# Designing a minibinder against flavodoxin

The target is a flavodoxin from Desulfovibrionaceae, a small electron-transfer protein.

Target sequence: MLILYFSHSGNTRKVAERIHSRVDGDIIELKTVTPYPRDYDTVVDQAQREQNSNARPQVATEISNLDAYRTVFIGFPNWWSGMPMPFFTLLEKYDLGDKTVVPFCTHGGGRFGHSLRDLKSLCPHARILEGFEVSGSRASRAQNDMDVWLRKLGLLAG

The 66-residue starting design: MNPFEALVAEFGIPDPRELFREIQKAVMFDPANDGRGERKLERVAREFGMDSVLEVYAAVEPEARR

A model of the two together, with the target as the first chain:
Amino acid sequence: MLILYFSHSGNTRKVAERIHSRVDGDIIELKTVTPYPRDYDTVVDQAQREQNSNARPQVATEISNLDAYRTVFIGFPNWWSGMPMPFFTLLEKYDLGDKTVVPFCTHGGGRFGHSLRDLKSLCPHARILEGFEVSGSRASRAQNDMDVWLRKLGLLAG
Amino acid sequence: MNPFEALVAEFGIPDPRELFREIQKAVMFDPANDGRGERKLERVAREFGMDSVLEVYAAVEPEARR
């Protein structure tokens, strides 16, 4: 399995690393060519502009052996009710085909927003499983709920 | 007191447009500041018997656009 995620504030990274500790597979962080600003309010404004202009920020991350993975976790922070625009860049470059896709996100209260609809549009032939969403401020305390979710999907290692 | 007035007090922002922007950030964007905005919305949600921060957002969105 592959765990593919983007994280700016660290909340999504915590969830991704915990999934990785519970499943067999590889983990890759989506990195942009130009890093997002560290200042929270600056990135909030930039993300809104990118979404409104349907931007495709350049992605530095390369996935050298995508065909080796049958199941791909896709993890992201909720940015203005959607996936950060770099995920659009990545998923337009890398066709997931008919792979199984397992979404997860961290958010401020908006849950997935419209991100699952966008993901389905980007990966129209993928089998998208039930996703996991958690408040970013509570991401460090999500292990039990995450284990229940992974067990329900039959994805726990071992 | 109504949910909008409670949010003015919680955020300390009397200007409706500035207040609504902070509420939008708290709901629609993954937090970085220990969820301070989210917690403020949760307190108002509890005060007014709302089930989620999304209900608080929906209740005040029309007023912010006026």
């Amino acid at each position: 399995m592959l765990i593919l995620y983007f994280s700016h504030s660290g909340n999504t990274r915590k969830v991704a690393e915990r999934i990785h500790s519970r499943v067999d597979g590889d983990i890759i962080e989506l990195k942009t060519v130009t890093p997002y600003p560290r200042d929270y309010d600056t990135v909030v404004d930039q993300a809104q502009r990118e979404q409104n202009s349907n931007a495709r920020p350049q992605v530095a991350t390369e996935i050298s052996n995508l065909d080796a993975y049958r199941t791909v976790f896709i993890g992201f922070p909720n940015w203005w009710s959607g996936m950060p625009m770099p995920f659009f860049t990545l998923l337009e470059k890398y066709d997931l085909g008919d792979k199984t896709v397992v979404p997860f996100c961290t958010h401020g209260g908006g849950r997935f927003g419209h991100s699952l609809r966008d993901l389905k549009s980007l990966c129209p032939h993928a089998r998208i499983l039930e996703g996991f969403e958690v408040s970013g401020s509570r991401a460090s305390r999500a292990q039990n709920d995450m284990d229940v979710w992974l067990r329900k999907l039959g994805l726990l290692a071992g | 007191m109504n949910p909008f007035e409670a949010l003015v007090a919680e955020f300390g922002i009397p200007d409706p447009r500035e207040l609504f922007r902070e509420i939008q950030k708290a709901v629609m964007f993954d937090p970085a500041n220990d969820g301070r905005g989210e917690r403020k919305l949760e307190r108002v949600a509890r005060e007014f018997g709302m089930d989620s921060v999304l209900e608080v957002y929906a209740a005040v969105e029309p007023e912010a656009r006026r």

The site combines a target helix bearing Y40, D41, V44 and D45 with loops around S9, W80, G109 and R138. The binder meets it with helix 2, the following loop, and parts of helices 3 and 4. All structures and outcomes here are computed, and none is an experimental measurement.

## 1. Positions 24, 28 and 52

The first mutant changes Q to R at position 24, M to Q at position 28 and S to N at position 52, and is predicted to strengthen binding. Both helix 2 positions still rest against target W80, and position 28 keeps its backbone hydrogen bonds to target W80 and S81. Binder N52 grazes target R111, while binder R21 loses target Q48 and W80. These contacts do not explain the gain. This mutant becomes the working design.

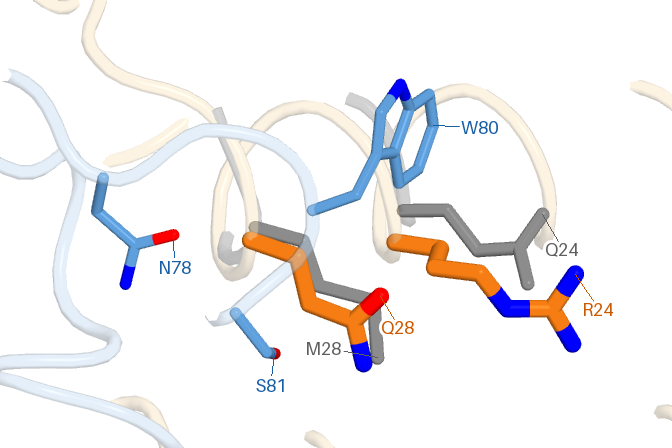
M to Q at position 28 and Q to R at position 24 near target N78, W80 and S81, with old side chains gray, new ones orange and target residues blue. Here and below, any dashes link polar atoms that lie close in one sampled model; the description keeps to bonds found in a majority of the models.

## 2. Position 9

Changing A to E at position 9 is predicted to be neutral. Neither side chain at this helix 1 position makes lasting contact with the target, and the mutation is not kept.

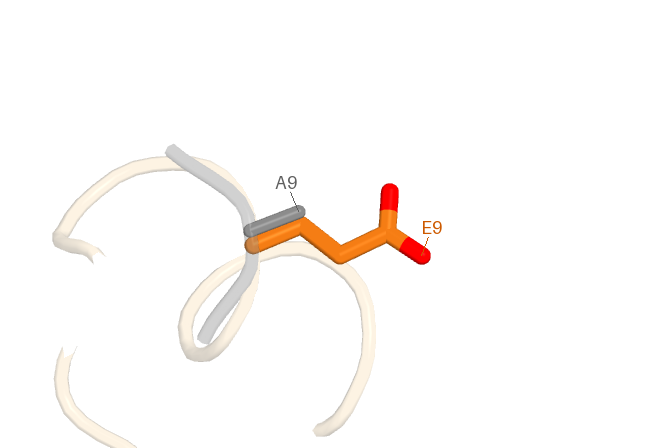
A to E at position 9, with no target residue close enough to draw.

## 3. Positions 28, 32 and 39

With Q to F at position 28, A to M at position 32 and R to L at position 39, the mutant ranks lower. Binder F28 retains target W80 but loses the backbone bond to S81. Binder M32 reaches beyond target Y40 to H8 and S9, and binder L39 leans on target S137. Binder E38 loses its salt bridge to target R138, so lost polar contacts may outweigh the added packing. All three are dropped.

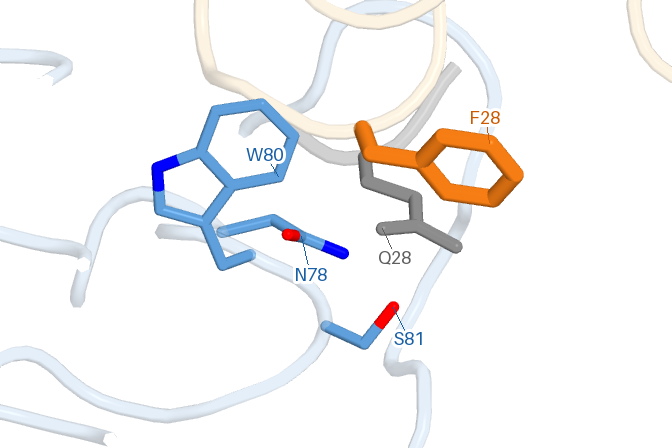
Q to F at position 28 beside target N78, W80 and S81.

## 4. Position 31

P to Q at position 31 is predicted to diminish binding sharply, leaving no reliable bound structure. In the working design, this loop proline lies against target G136 while its backbone hydrogen-bonds to target S9 and N11. Its ring probably holds the backbone in shape for those bonds, so it stays.

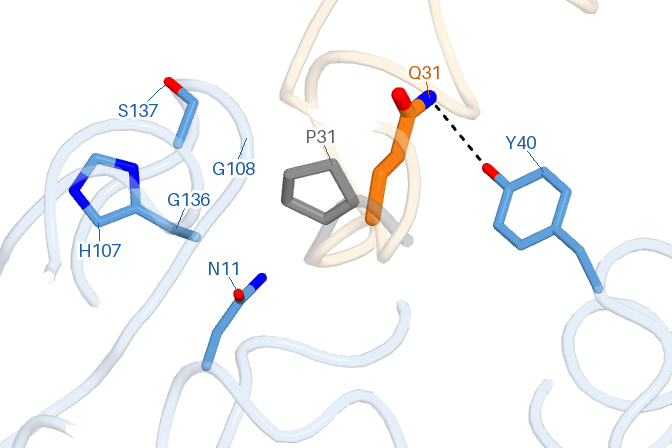
P to Q at position 31 among target N11, Y40, G108 and G136.

## 5. Positions 27, 28 and 51

Combining V to P at position 27, Q to W at position 28 and D to E at position 51 is predicted to be strongly deleterious. The binder cannot be placed with confidence. Binder V27 and Q28 normally bond backbone to backbone with target G110, W80 and S81, whereas D51 has no target partner. Proline lacks an amide hydrogen and could distort the end of helix 2, though its effect is not isolated. None is kept.

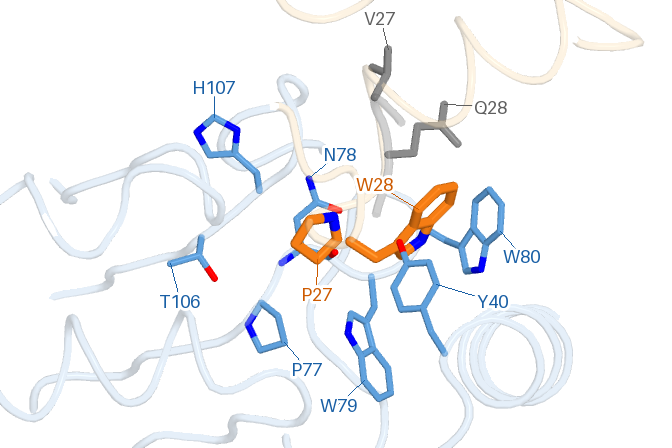
Q to W at position 28 and V to P at position 27, laid onto the earlier pose near target N78, W79 and W80.

## 6. Positions 25 and 31

A mutant with K to M at position 25 and P to F at position 31 is far less likely to bind, by the model, and its placement is uncertain. Methionine cannot reproduce the salt bridge from binder K25 to target D41. Losing the loop proline could also suffice, as in mutant 4. Both are discarded.

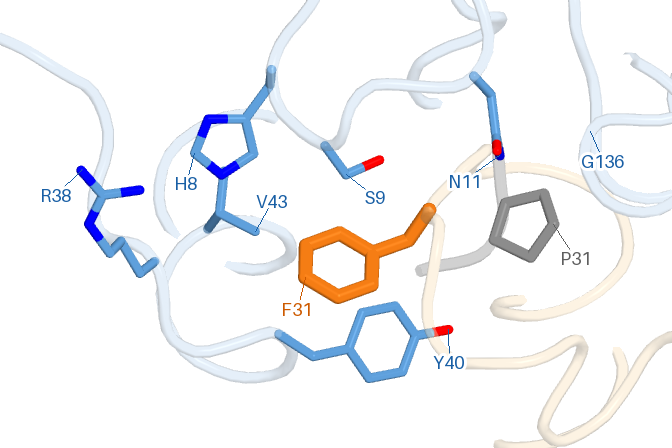
P to F at position 31 near target S9, N11, Y40 and G136.

## 7. Positions 27, 38 and 52

V to I at position 27, E to D at position 38 and N back to S at position 52 together rank far lower, with no dependable docking. Binder E38, in helix 3, normally contacts target G108, hydrogen-bonds to S135 and pairs with R138. The shorter aspartate may fall short, or isoleucine may crowd target G110. The working design stands.

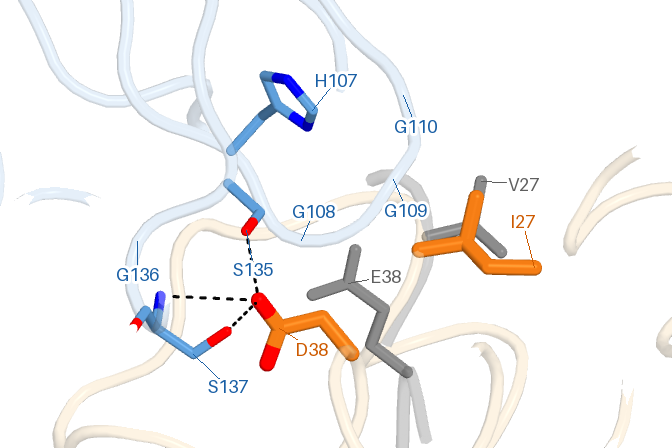
E to D at position 38 and V to I at position 27 near target G108, G110 and S135.

## 8. Position 32

A to V at position 32 is predicted to weaken binding greatly, and no convincing complex emerges. The loop alanine, which is retained, sits against target Y40. Methionine found room in mutant 3, so valine's branching next to the backbone may matter more than its size.

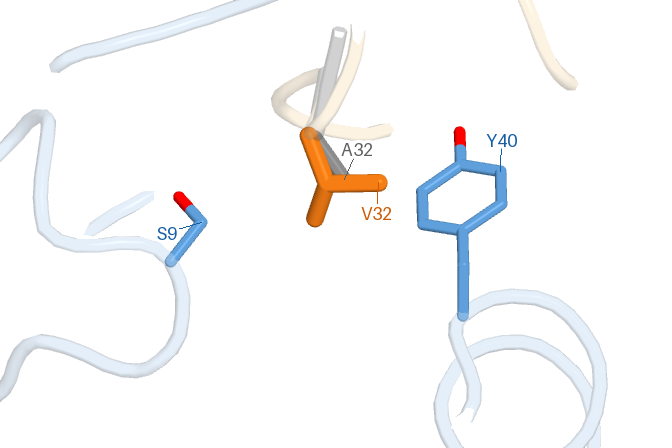
A to V at position 32 beside target S9 and Y40.

## 9. Position 20

F to W at position 20 is predicted to boost binding. Neither aromatic residue on helix 2 engages the target steadily, so any benefit is presumably indirect, perhaps through packing within the binder. W20 joins the working design.

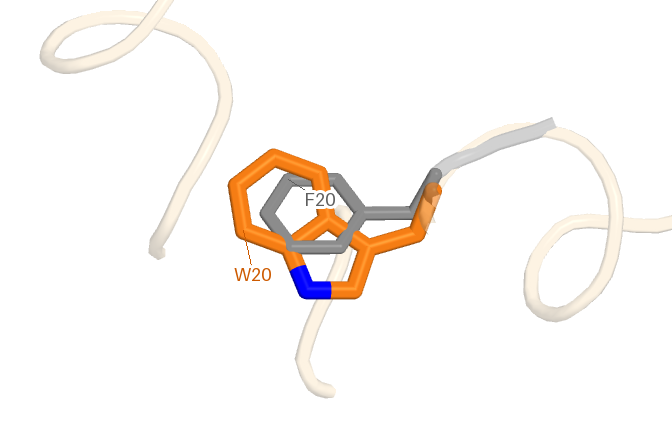
F to W at position 20, with no target residue within drawing range.

## 10. Position 34

Changing D to S at position 34 ranks far lower. Both loop residues only brush target S137, yet binder D30 loses a backbone hydrogen bond to target Y40, and binder R39 loses one it had been making to target S137. The aspartate may organize the surrounding loop, and it remains.

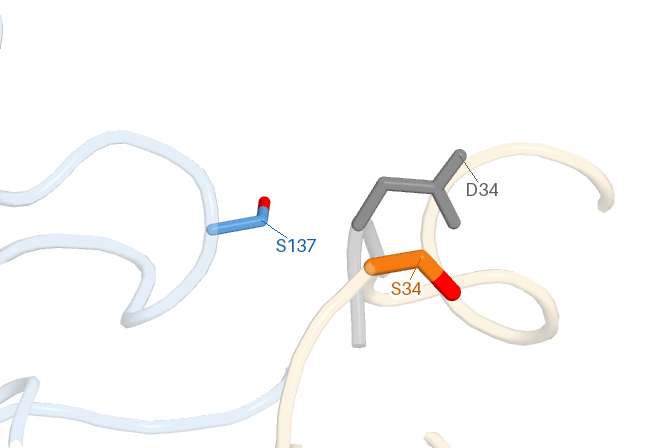
D to S at position 34 next to target S137.

## 11. Positions 21 and 51

R to Y at position 21 with D to R at position 51 is predicted to be beneficial. Binder position 21 trades a salt bridge with target D45 for packing against W80, whose broad ring suits an aromatic neighbor. Position 51 stays off the interface, but its charge reversal could contribute too. Both are carried forward.

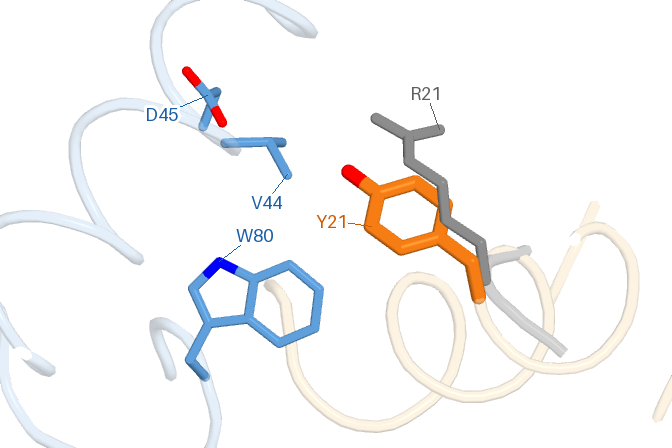
R to Y at position 21 near target V44, D45 and W80.

## 12. Positions 27, 29 and 42

V to Y at position 27, F to V at position 29 and E to R at position 42 are predicted to diminish binding severely. Binder Y27 gains contact with target G109. However, binder V29 keeps only V44 and W80 from the target pocket that phenylalanine filled, losing Y40, V43, A47 and W79. Binder R42 replaces a salt bridge to target R138 with a like charge, and the bridge from binder E38 also disappears. Either the underfilled pocket or the repulsion could be responsible. The mutant is set aside.

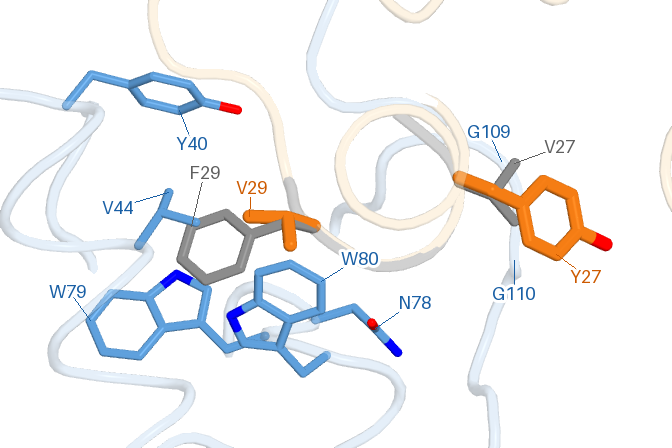
F to V at position 29 and V to Y at position 27 near target Y40, W79, W80 and G110.

## 13. Positions 25, 42 and 54

With K to R at position 25, E to Q at position 42 and L to V at position 54, the mutant ranks much lower and has no trustworthy bound arrangement. Arginine keeps the charge facing target D41 but changes its geometry. Glutamine cannot form the salt bridge to target R138, and valine has less reach toward target G109, G110 and R111. Their effects cannot be separated, and none is adopted.

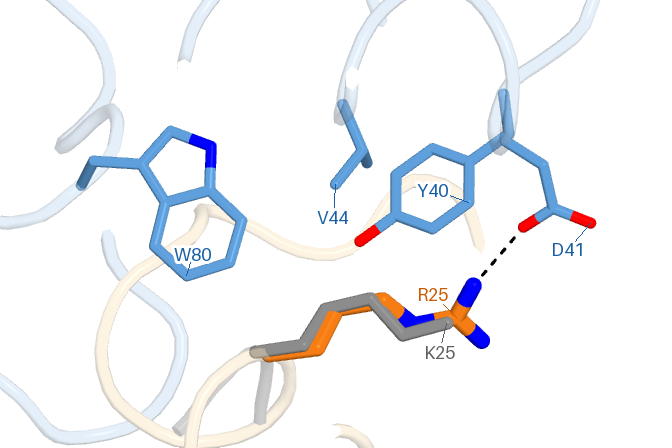
K to R at position 25 near target Y40, D41, V44 and W80.

## 14. Positions 26, 39 and 54

The mutant carrying A to Q at position 26, R to D at position 39 and L to S at position 54 is much less likely to bind, by the model. Binder position 26 still skims target G108 and G109. Position 39 loses its hydrogen bond to target S137, although binder E42 gains one. Binder S54 leaves the target's glycine loop, and binder Y21 and E38 also shed contacts, suggesting a broadly loosened interface. The working design is unchanged.

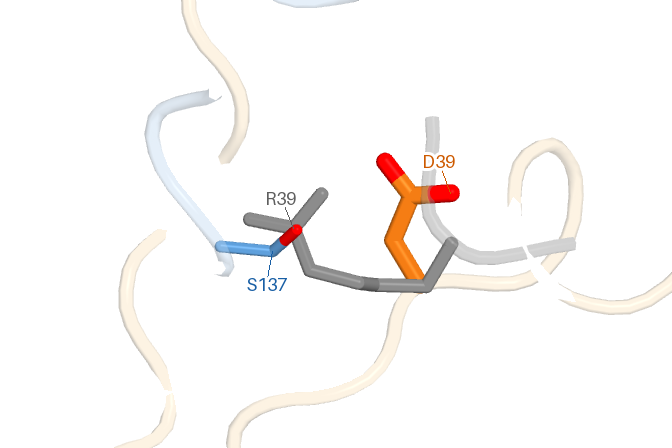
R to D at position 39 near target S137, with the old binder laid onto the new pose.

## 15. Position 39

R to K at position 39 is predicted to weaken binding. Binder R39 hydrogen-bonds to target S137 despite the nearby positive R138, while lysine makes no stable contact. Since the charge is preserved, arginine's reach and hydrogen bonding seem to matter, and it is kept.

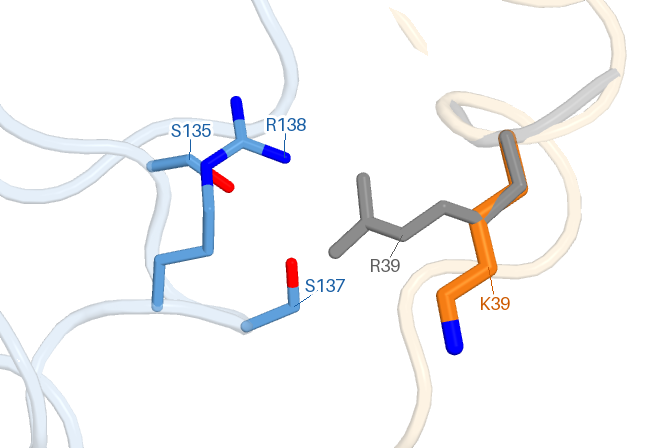
R to K at position 39 beside target S135, S137 and R138.

## 16. Positions 8, 9 and 36

V to A at position 8, A to E at position 9 and R to E at position 36 together rank higher. None of these helix positions holds a target contact before or after, though binder K25 gains packing against target W80. E9 alone was neutral in an earlier background, and the source of the gain is unclear. All three are adopted.

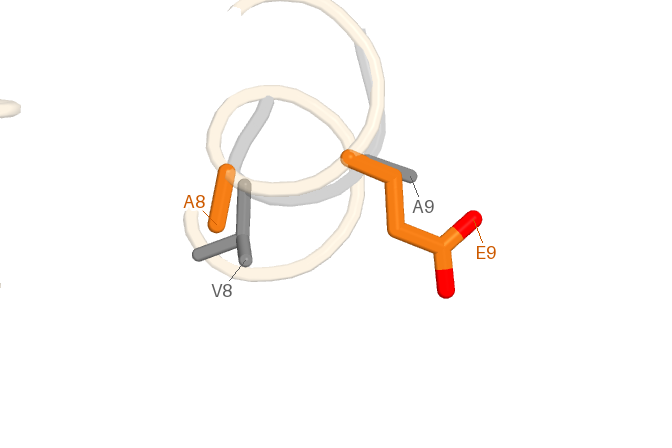
V to A at position 8 and A to E at position 9, with no target residue near enough to show.

## The final design

Mutant 16 is the best overall, combining the mutations from mutants 1, 9, 11 and 16. It ranks far higher than the start, and its interface is confidently predicted.

Final sequence: MNPFEALAEEFGIPDPRELWYEIRKAVQFDPANDGEGERKLERVAREFGMRNVLEVYAAVEPEARR

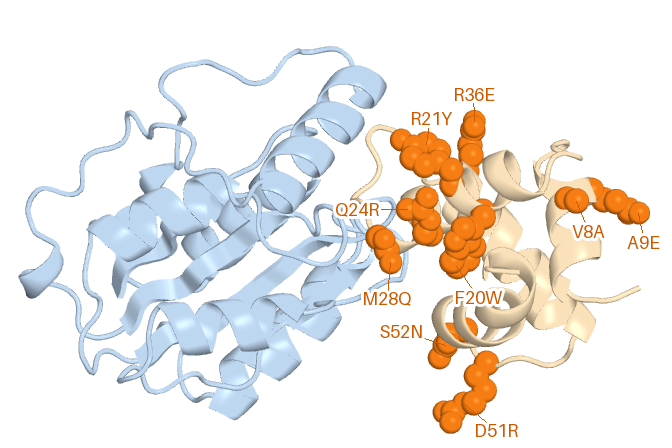
The final complex, with the target pale blue, the binder pale orange and side chains that differ from the start as orange spheres.

## What this target wants

The predictions favor preserving the binder's central loop. Aromatic F29 fills the pocket lined by target Y40, V44, W79 and W80, while D30, never mutated here, hydrogen-bonds to target S9, N11 and T106. Proline at 31, alanine at 32 and aspartate at 34 each beat a single substitution by a wide margin.

On helix 2, the favored design has Y21 against target W80 and hydrogen-bonded to D45, K25 paired with target D41, and backbone bonds from V27 and Q28. W20 appears to help indirectly. Glutamates at 38 and 42 complement target R138, and hydrophobic V53 and L54 cover the target's glycine loop. Arginine is preferred to lysine at 39, although it has no steady contact in the final complex.

The predictions argue against altering the loop's shape and, less certainly because those mutations came in groups, against shrinking binder residues 29, 38 or 54 or removing the negative charge at 42.